Editing a minibinder against a DUF3168 domain-containing protein

The surface this binder covers is a patch of beta strands, bordered by the start of the target's N-terminal helix and by several loops. The target is a DUF3168 domain-containing protein from Gammaproteobacteria, and the binder is a helical minibinder of 70 residues. Every structure and every effect on binding described here is computed rather than measured.

Target sequence: MIQQLKETLSPLVDGRVFFQVLPEGKGHYPAIVIQFASITPNSALEDTDLDNYRVQLDVYAPQPQPLMVLRKKIEAQIVEAIPFAQRVNAVFGYEADVKLHRLVLELMISSDK

Starting binder sequence: SNLSAPTQRHLAFIREFFDLVANQGVPVSEEATRRNARNMFDYAEAKGPSRRDLREVRKLLDRSVARVLQ

Computed backbone of the complex, before any changes:
């Protein structure tokens, strides 16, 4: 599941897919960081078992336009390649300390398929 | 072997995630690692599993954190 997500996203960012944290040092962008999103009390509407996971994608770039393009490409690839995942939320931000634009995408992934 | 199917799938998810973290070849953040493990435990707890199932989730998370941070 998570490896499939990594493999699906890798071509969009030339393999720059990482887990937990963005690597320090000479960065090449855009890059995607995958992490496990926190659980909210109201996320369990029709979701009654442990096999639905909220995964957070942090997408970084020094310019905002690549993130707007990548949002659309990521969503299209998920619909096509990972039908058991869907986007729950999308938020754009800017990290002034490192001068990087940040797109946060939350996904819900069912592990049964 | 008496774990529920949802718990077994969650354990497989935890194992896959921390294997990827351990093998990606970049320095790990202790703060991010412990935060991710906490979030995965809280998710499992919120689904209301048996105490045995929850103990197995905590056990795997503790082992995974220790492996990643060594």
């Amino acid at each position: 599941m998570i490896q499939q997500l990594k493999e699906t996203l890798s071509p969009l960012v030339d393999g720059r897919v990482f887990f937990q944290v963005l690597p320090e040092g000479k960065g090449h962008y855009p890059a995607i960081v995958i992490q496990f999103a926190s659980i909210t009390p109201n996320s369990a509407l029709e979701d009654t078992d442990l096999d639905n996971y909220r995964v957070q994608l942090d997408v970084y770039a020094p310019q905002p336009q690549p993130l707007m393009v990548l949002r659309k490409k990521i969503e299209a690839q998920i619909v096509e390649a990972i039908p058991f995942a869907q986007r729950v939320n999308a938020v754009f931000g800017y990290e002034a300390d490192v001068k990087l634009h940040r797109l946060v995408l939350e996904l819900m992934i069912s592990s049964d398929k | 072997s008496n774990l529920s199917a949802p718990t077994q799938r969650h354990l497989a998810f935890i194992r896959e995630f921390f294997d990827l973290v351990a093998n990606q070849g970049v320095p790990v953040s202790e703060e991010a690692t412990r935060r991710n493990a906490r979030n995965m435990f809280d998710y499992a707890e919120a689904k209301g599993p048996s105490r045995r199932d929850l103990r197995e989730v905590r056990k795997l998370l503790d082992r995974s954190v220790a492996r990643v941070l060594q």

Target residues are labelled as such throughout, and all others belong to the binder. At the outset, binder helix 1 lays F13, F17 and L20 across a largely hydrophobic area that includes target I2, F19, F36 and Y53, while helix 2 contributes N39, M40 and Y43. Each step edits the incumbent, meaning the best design so far, and is compared with it.

Step 1 is K47A, and upon this edit the complex is predicted to form far more readily. The lysine, in helix 2, hydrogen bonds to the backbone of target D47. Alanine instead nestles against target D49 and L50, and binder H10 also picks up target L50. A short side chain may let this target loop settle closer. K47A enters the incumbent.

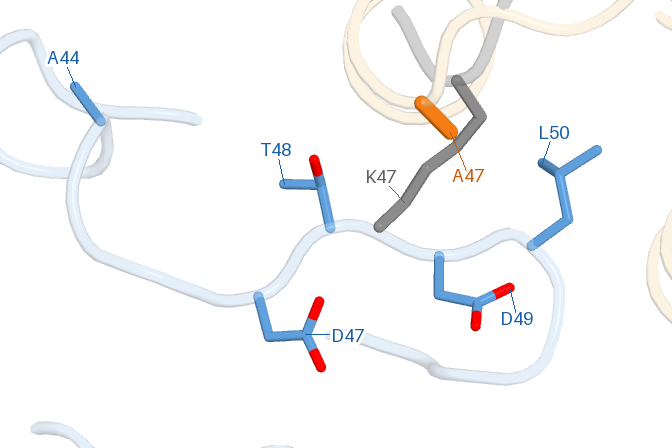
K47A beside target A44 and D47 to L50, with the old side chain gray, the new one orange and target residues blue. The close-ups each come from a single predicted structure, whose polar contacts are dashed; the text goes by what most predictions agree on, which may be fewer bonds.

Step 2 is P49F, which ranks far below the incumbent for predicted binding. The loop proline rests on target L50, whereas phenylalanine finds no lasting partner, and binder H10 loses its hold on that same leucine. Proline's rigidity may help organize this corner of the current design, and it stays.

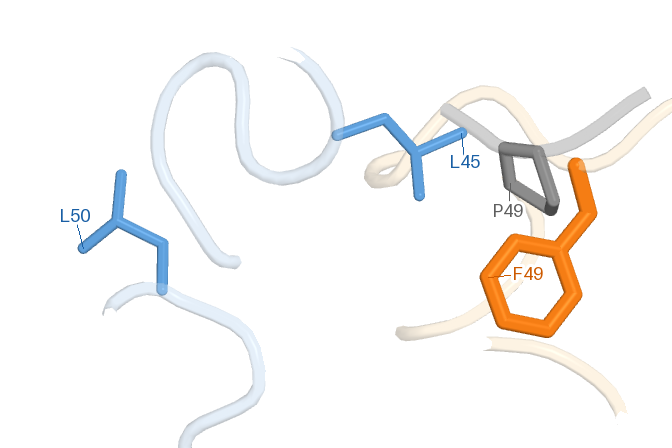
P49F with target L45 and L50.

Step 3 pairs N39S with A46L, and my read of the prediction is probably a large loss in affinity. In helix 2, N39 hydrogen bonds to the backbone of target F36 and lies along target A37 and S38. Serine only grazes the surface. L46 reaches target P41, but binder F17 loses contacts. Either edit could be responsible, and neither is kept.

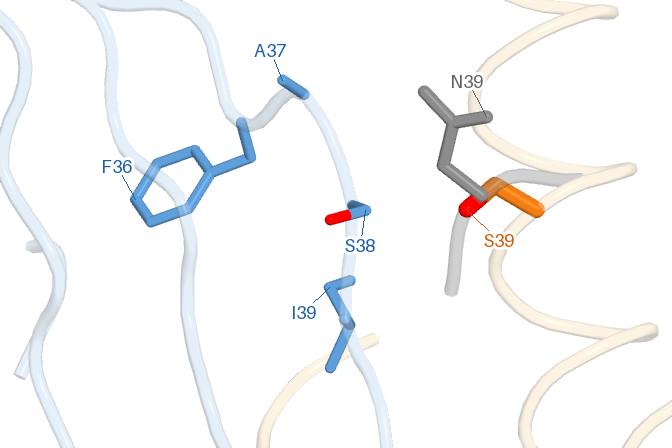
N39S with target F36, A37, S38 and I39.

Step 4 combines N39A and Y43F, upon which the modelled complex forms much less readily. Alanine still touches target F36 but cannot hydrogen bond to it through its side chain. F43, lacking the tyrosine hydroxyl, gives up bonds to the backbone of target D49 and N52. With both helix 2 positions changed, the cost cannot be assigned to one, and the pair is dropped.

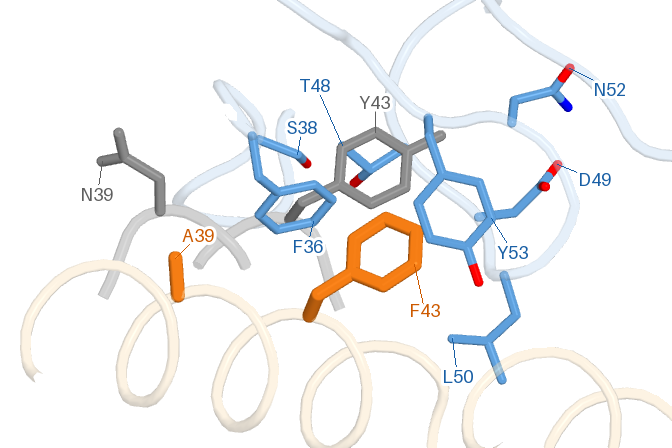
N39A and Y43F with target F36, S38, D49, N52 and Y53.

Step 5, F17I with N39L, ranks lower for predicted binding when benchmarked against the incumbent. In helix 1, isoleucine trades target I2 and Q35 for target F36, while L39 loses the asparagine's hydrogen bond and touches only target A37. The binder shifts, and H10 parts from target L50 and Y53. Hydrophobic character alone seems insufficient to preserve the fit, and both edits are discarded.

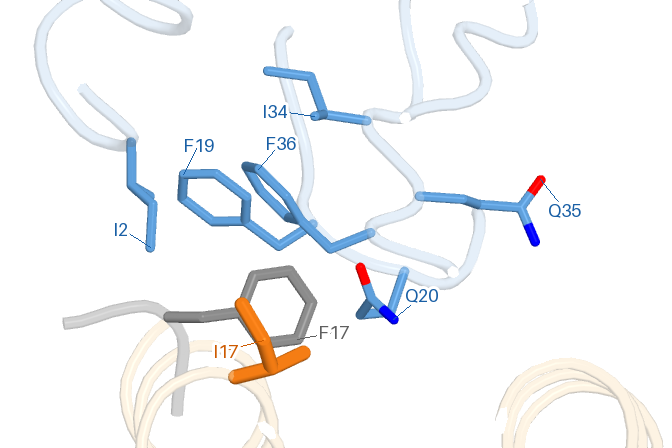
F17I with target I2, Q20, Q35 and F36.

Step 6 is S29I, and the prediction points to a probable large drop in affinity. The loop serine only brushes target Q20 and V21. Isoleucine contacts target L22 and E24 and pairs its backbone with that of the leucine, but the binder moves and H10 loses target L50 and Y53. The local gain apparently comes at the expense of the other end of the interface, so S29 remains.

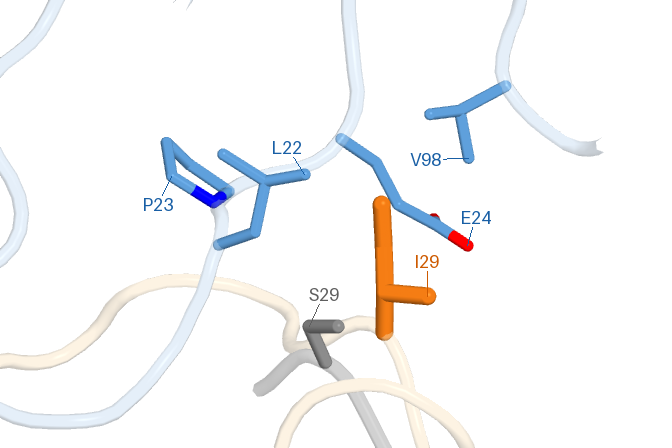
S29I with target L22, P23, E24 and V98, the old binder overlaid on the new pose.

Step 7 is H10R, after which the complex is expected to form far less readily. The helix 1 histidine sits against target L50 and Y53. Arginine exchanges these for a salt bridge to target D51, the pose shifts, and binder E16, F17 and R35 all lose contacts. The charge pair seems a poor trade for the original seating, and the incumbent stands.

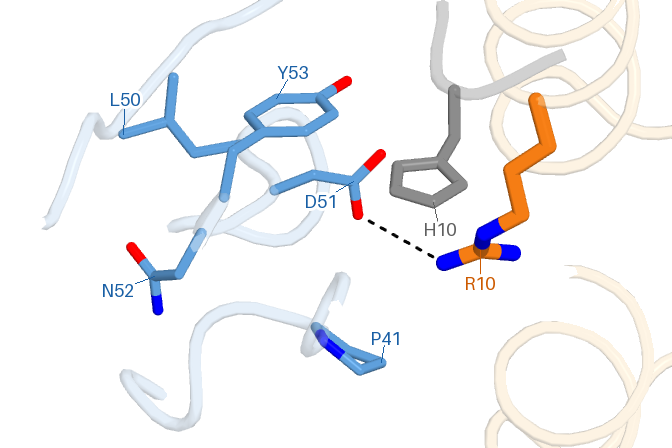
H10R with target P41 and L50 to Y53.

Step 8, Y43E, places far behind the incumbent in computed binding. Tyrosine spreads across target F36, I39, T48, D49, N52 and R54, and glutamate retains only the first of these. Losing the ring probably matters, and a negative charge near target D49 may add to the cost. Y43 is retained.

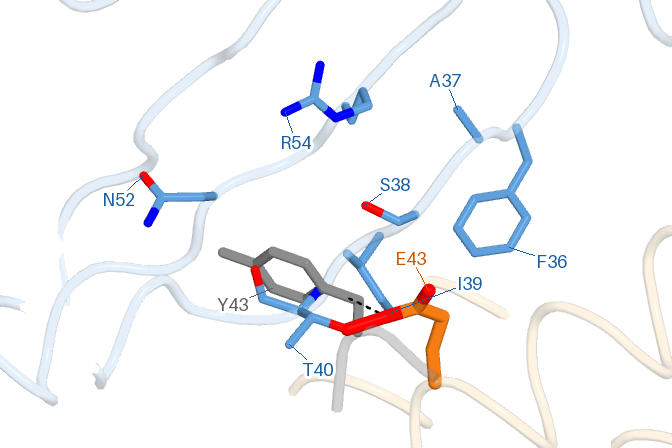
Y43E with target F36, I39, N52 and R54.

Step 9 is E45R, which I read as a probable loss in predicted affinity. Neither side chain at this helix 2 position makes lasting contact with the target, so the contacts do not explain the result. The edit is dropped.

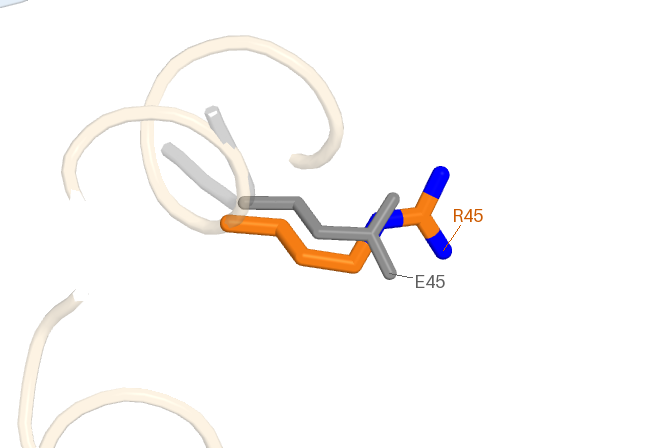
E45R, with no target residue near enough to draw.

Step 10 is H10F, and upon this edit the modelled complex forms more readily. Phenylalanine gives up the histidine's hydrogen bond to the backbone of target L50, yet keeps touching target L50 and Y53 and adds target F36. Nearby, binder F13 gains target V55. Taken with the arginine result, this suggests that the site suits an uncharged ring among the target's own aromatics. H10F joins K47A in the incumbent.

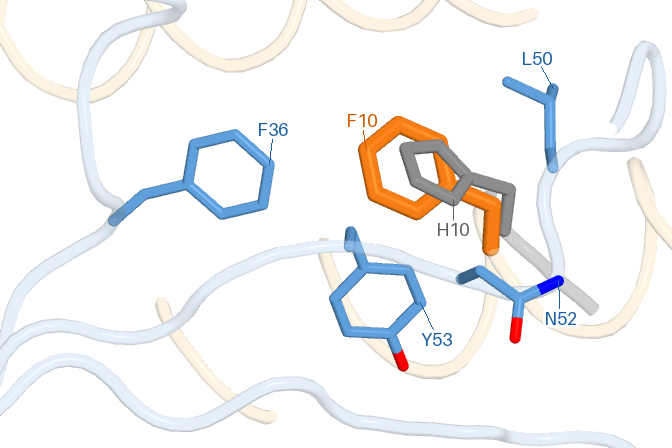
H10F with target F36, L50, N52 and Y53.

Step 11 brings N39Y and P49F together, and the variant ranks above the incumbent for predicted binding. Tyrosine forgoes the asparagine's hydrogen bond and lies over target F36, A37 and S38. F49 takes over the proline's contact with target L50, which it did not manage in step 2. It is tempting to credit the tyrosine, but position 10 has also changed since then, and neither edit is tested alone in this setting. Both are carried forward.

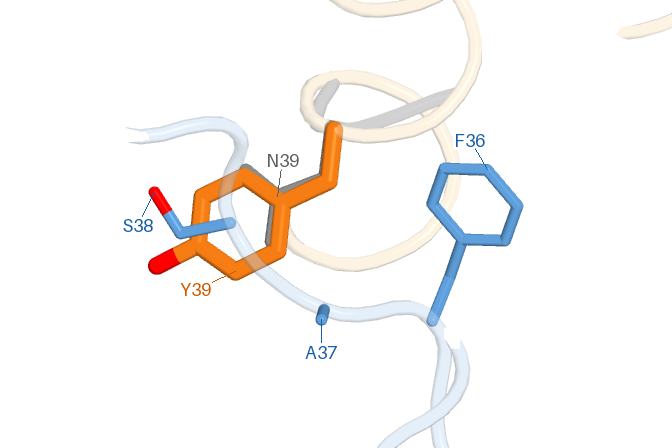
N39Y with target F36, A37 and S38.

Step 12 is P27A, and my read is probably no real difference in predicted affinity. Proline and alanine alike only skim target V21 from this loop position, so there seems little to gain or lose. The incumbent keeps P27.

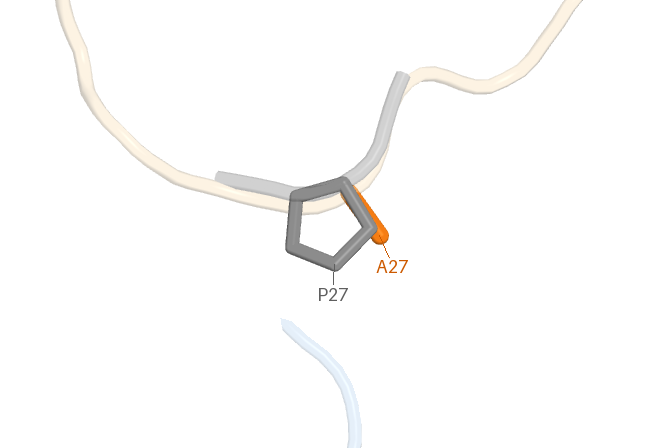
P27A, with no target residue close enough to show.

Step 13 is N36D, upon which the complex is predicted to form less readily. This helix 2 asparagine touches target Q20 and hydrogen bonds to the backbone of target F36. Aspartate keeps both partners and even adds a hydrogen bond to target Q20, although binder F10 loses its backbone bond to target Y53. The cost of partly burying a charge may outweigh the new bond. N36 stays.

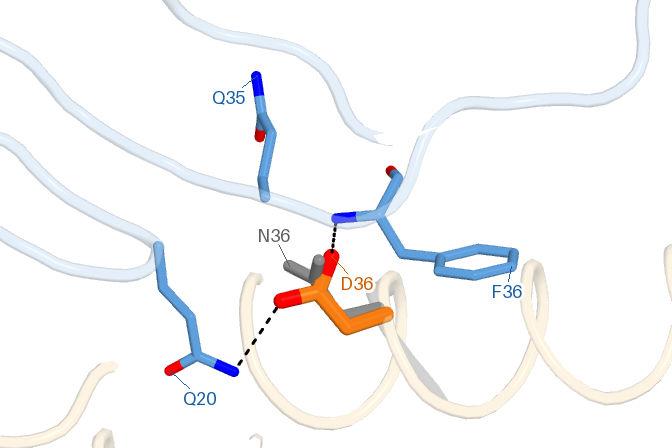
N36D with target Q20, Q35 and F36.

Step 14, A32V, ranks beneath the incumbent for modelled binding. Valine keeps the helix 2 alanine's contact with target Q20 and adds target V21, but binder P6 and A47 lose target D51 and D49, respectively. The extra bulk may ease the binder away from that distant loop. The edit is not kept.

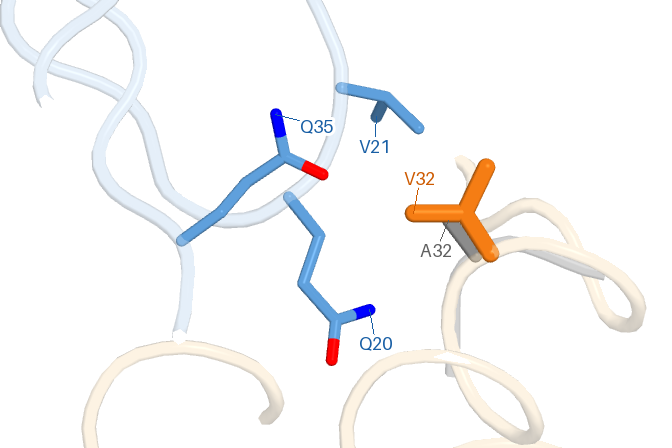
A32V with target Q20, V21 and Q35.

Step 15 is L20W with M40F, probably a large loss in affinity according to the prediction. L20 fits against target I2, Q3 and F19, and M40 against target F36. The variant docks differently, with W20 among target R71, E75, R87 and A90, and F40 on target F92. One or both rings may be too large for the original site, and the incumbent is unchanged.

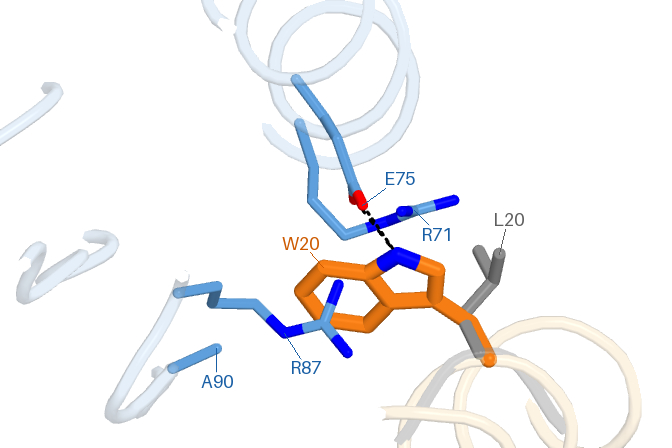
L20W with target R71, E75, R87 and A90, the old binder overlaid on the new pose.

Step 16 is F17P, and with it the complex is expected to form much less readily. F17 leans on target Q20 and Q35, whereas the proline variant cannot be placed reliably on the target. Proline removes the aromatic ring and lacks the backbone NH that a helix relies on, so it may distort helix 1. F17 remains.

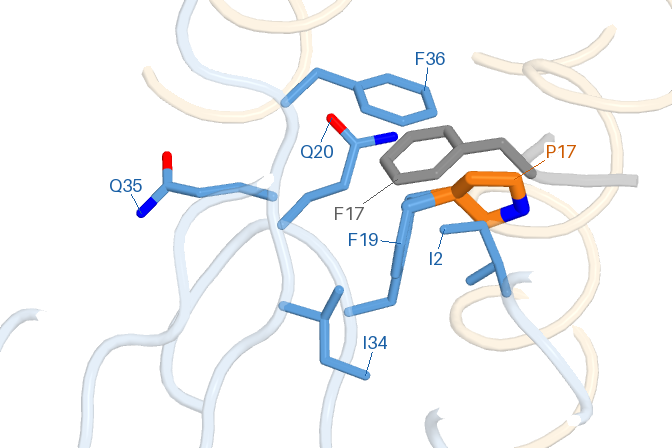
F17P with target I2, F19, Q20 and Q35.

Step 17 is Y43F alone, which ranks about level with the incumbent for predicted binding. The ring still meets target F36, N52 and Y53, though the hydrogen bonds to the backbone of target D49, D51 and N52 disappear. Set beside Y43E, this suggests that the ring matters more than the hydroxyl. It also casts suspicion on N39A in step 4, although the surrounding sequence differs. Y43 stays.

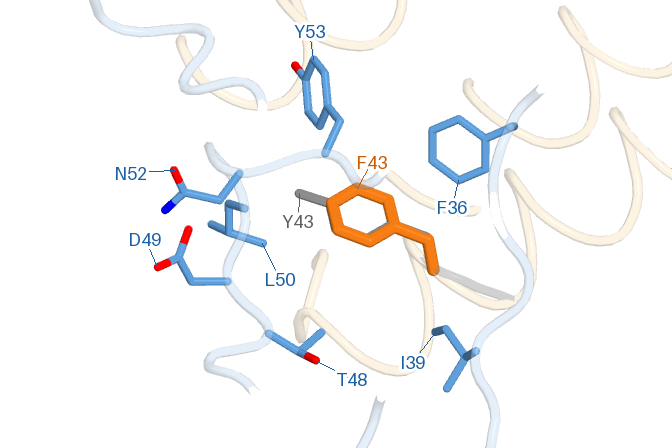
Y43F with target F36, T48, D49, N52 and Y53.

Step 18 is A47Q, and I read the prediction as probably a steep loss in affinity. Glutamine touches target D49 and L50 just as alanine does, but binder Y43 and A46 lose target T48, and P6 loses target D51. Since lysine also fares worse than alanine here, longer side chains seem to hinder a close fit against the target loop. A47 is retained.

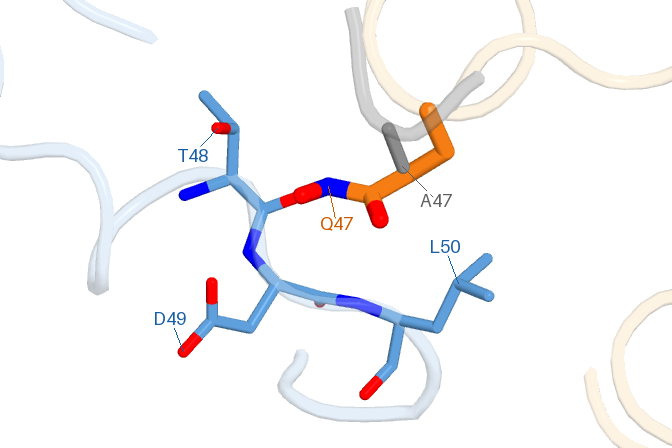
A47Q with target T48, D49 and L50.

The best design overall carries H10F, N39Y, K47A and P49F. It ranks far above the starting binder for predicted binding, and its interface is modelled with confidence.

Final binder sequence: SNLSAPTQRFLAFIREFFDLVANQGVPVSEEATRRNARYMFDYAEAAGFSRRDLREVRKLLDRSVARVLQ

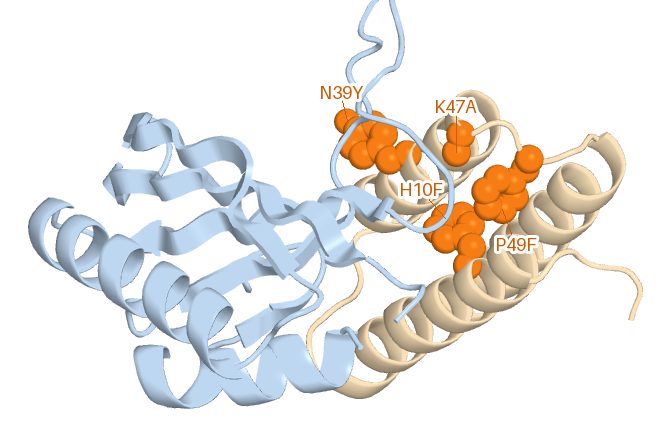
The whole final complex, with the target pale blue, the binder pale orange and the side chains that differ from the start as orange spheres.

Against this target, the predictions favor a hydrophobic, largely aromatic cluster around target F36 and Y53, supplied by binder F10, F13, Y39, M40 and Y43. The case for an uncharged ring is clearest at positions 10 and 43, with phenylalanine and tyrosine about equal at the latter. Position 47 does best small, with alanine against target D49 and L50, while Y39 and F49 are supported only as a pair. F17 and L20 extend the interface toward target Q20 and I2. Polar contacts persist from R9 to target D51, from E16 to the target's N-terminal backbone and from R35 to target Q35, although no edit tests them.

The predictions disfavor charged replacements at binder positions 10, 36 and 43, longer or bulkier side chains at 29, 32 and 47, and proline at 17. They also give no reward to the edits that gain a local contact while moving the binder from its seat, so any new contact is best weighed against what the rest of the interface gives up.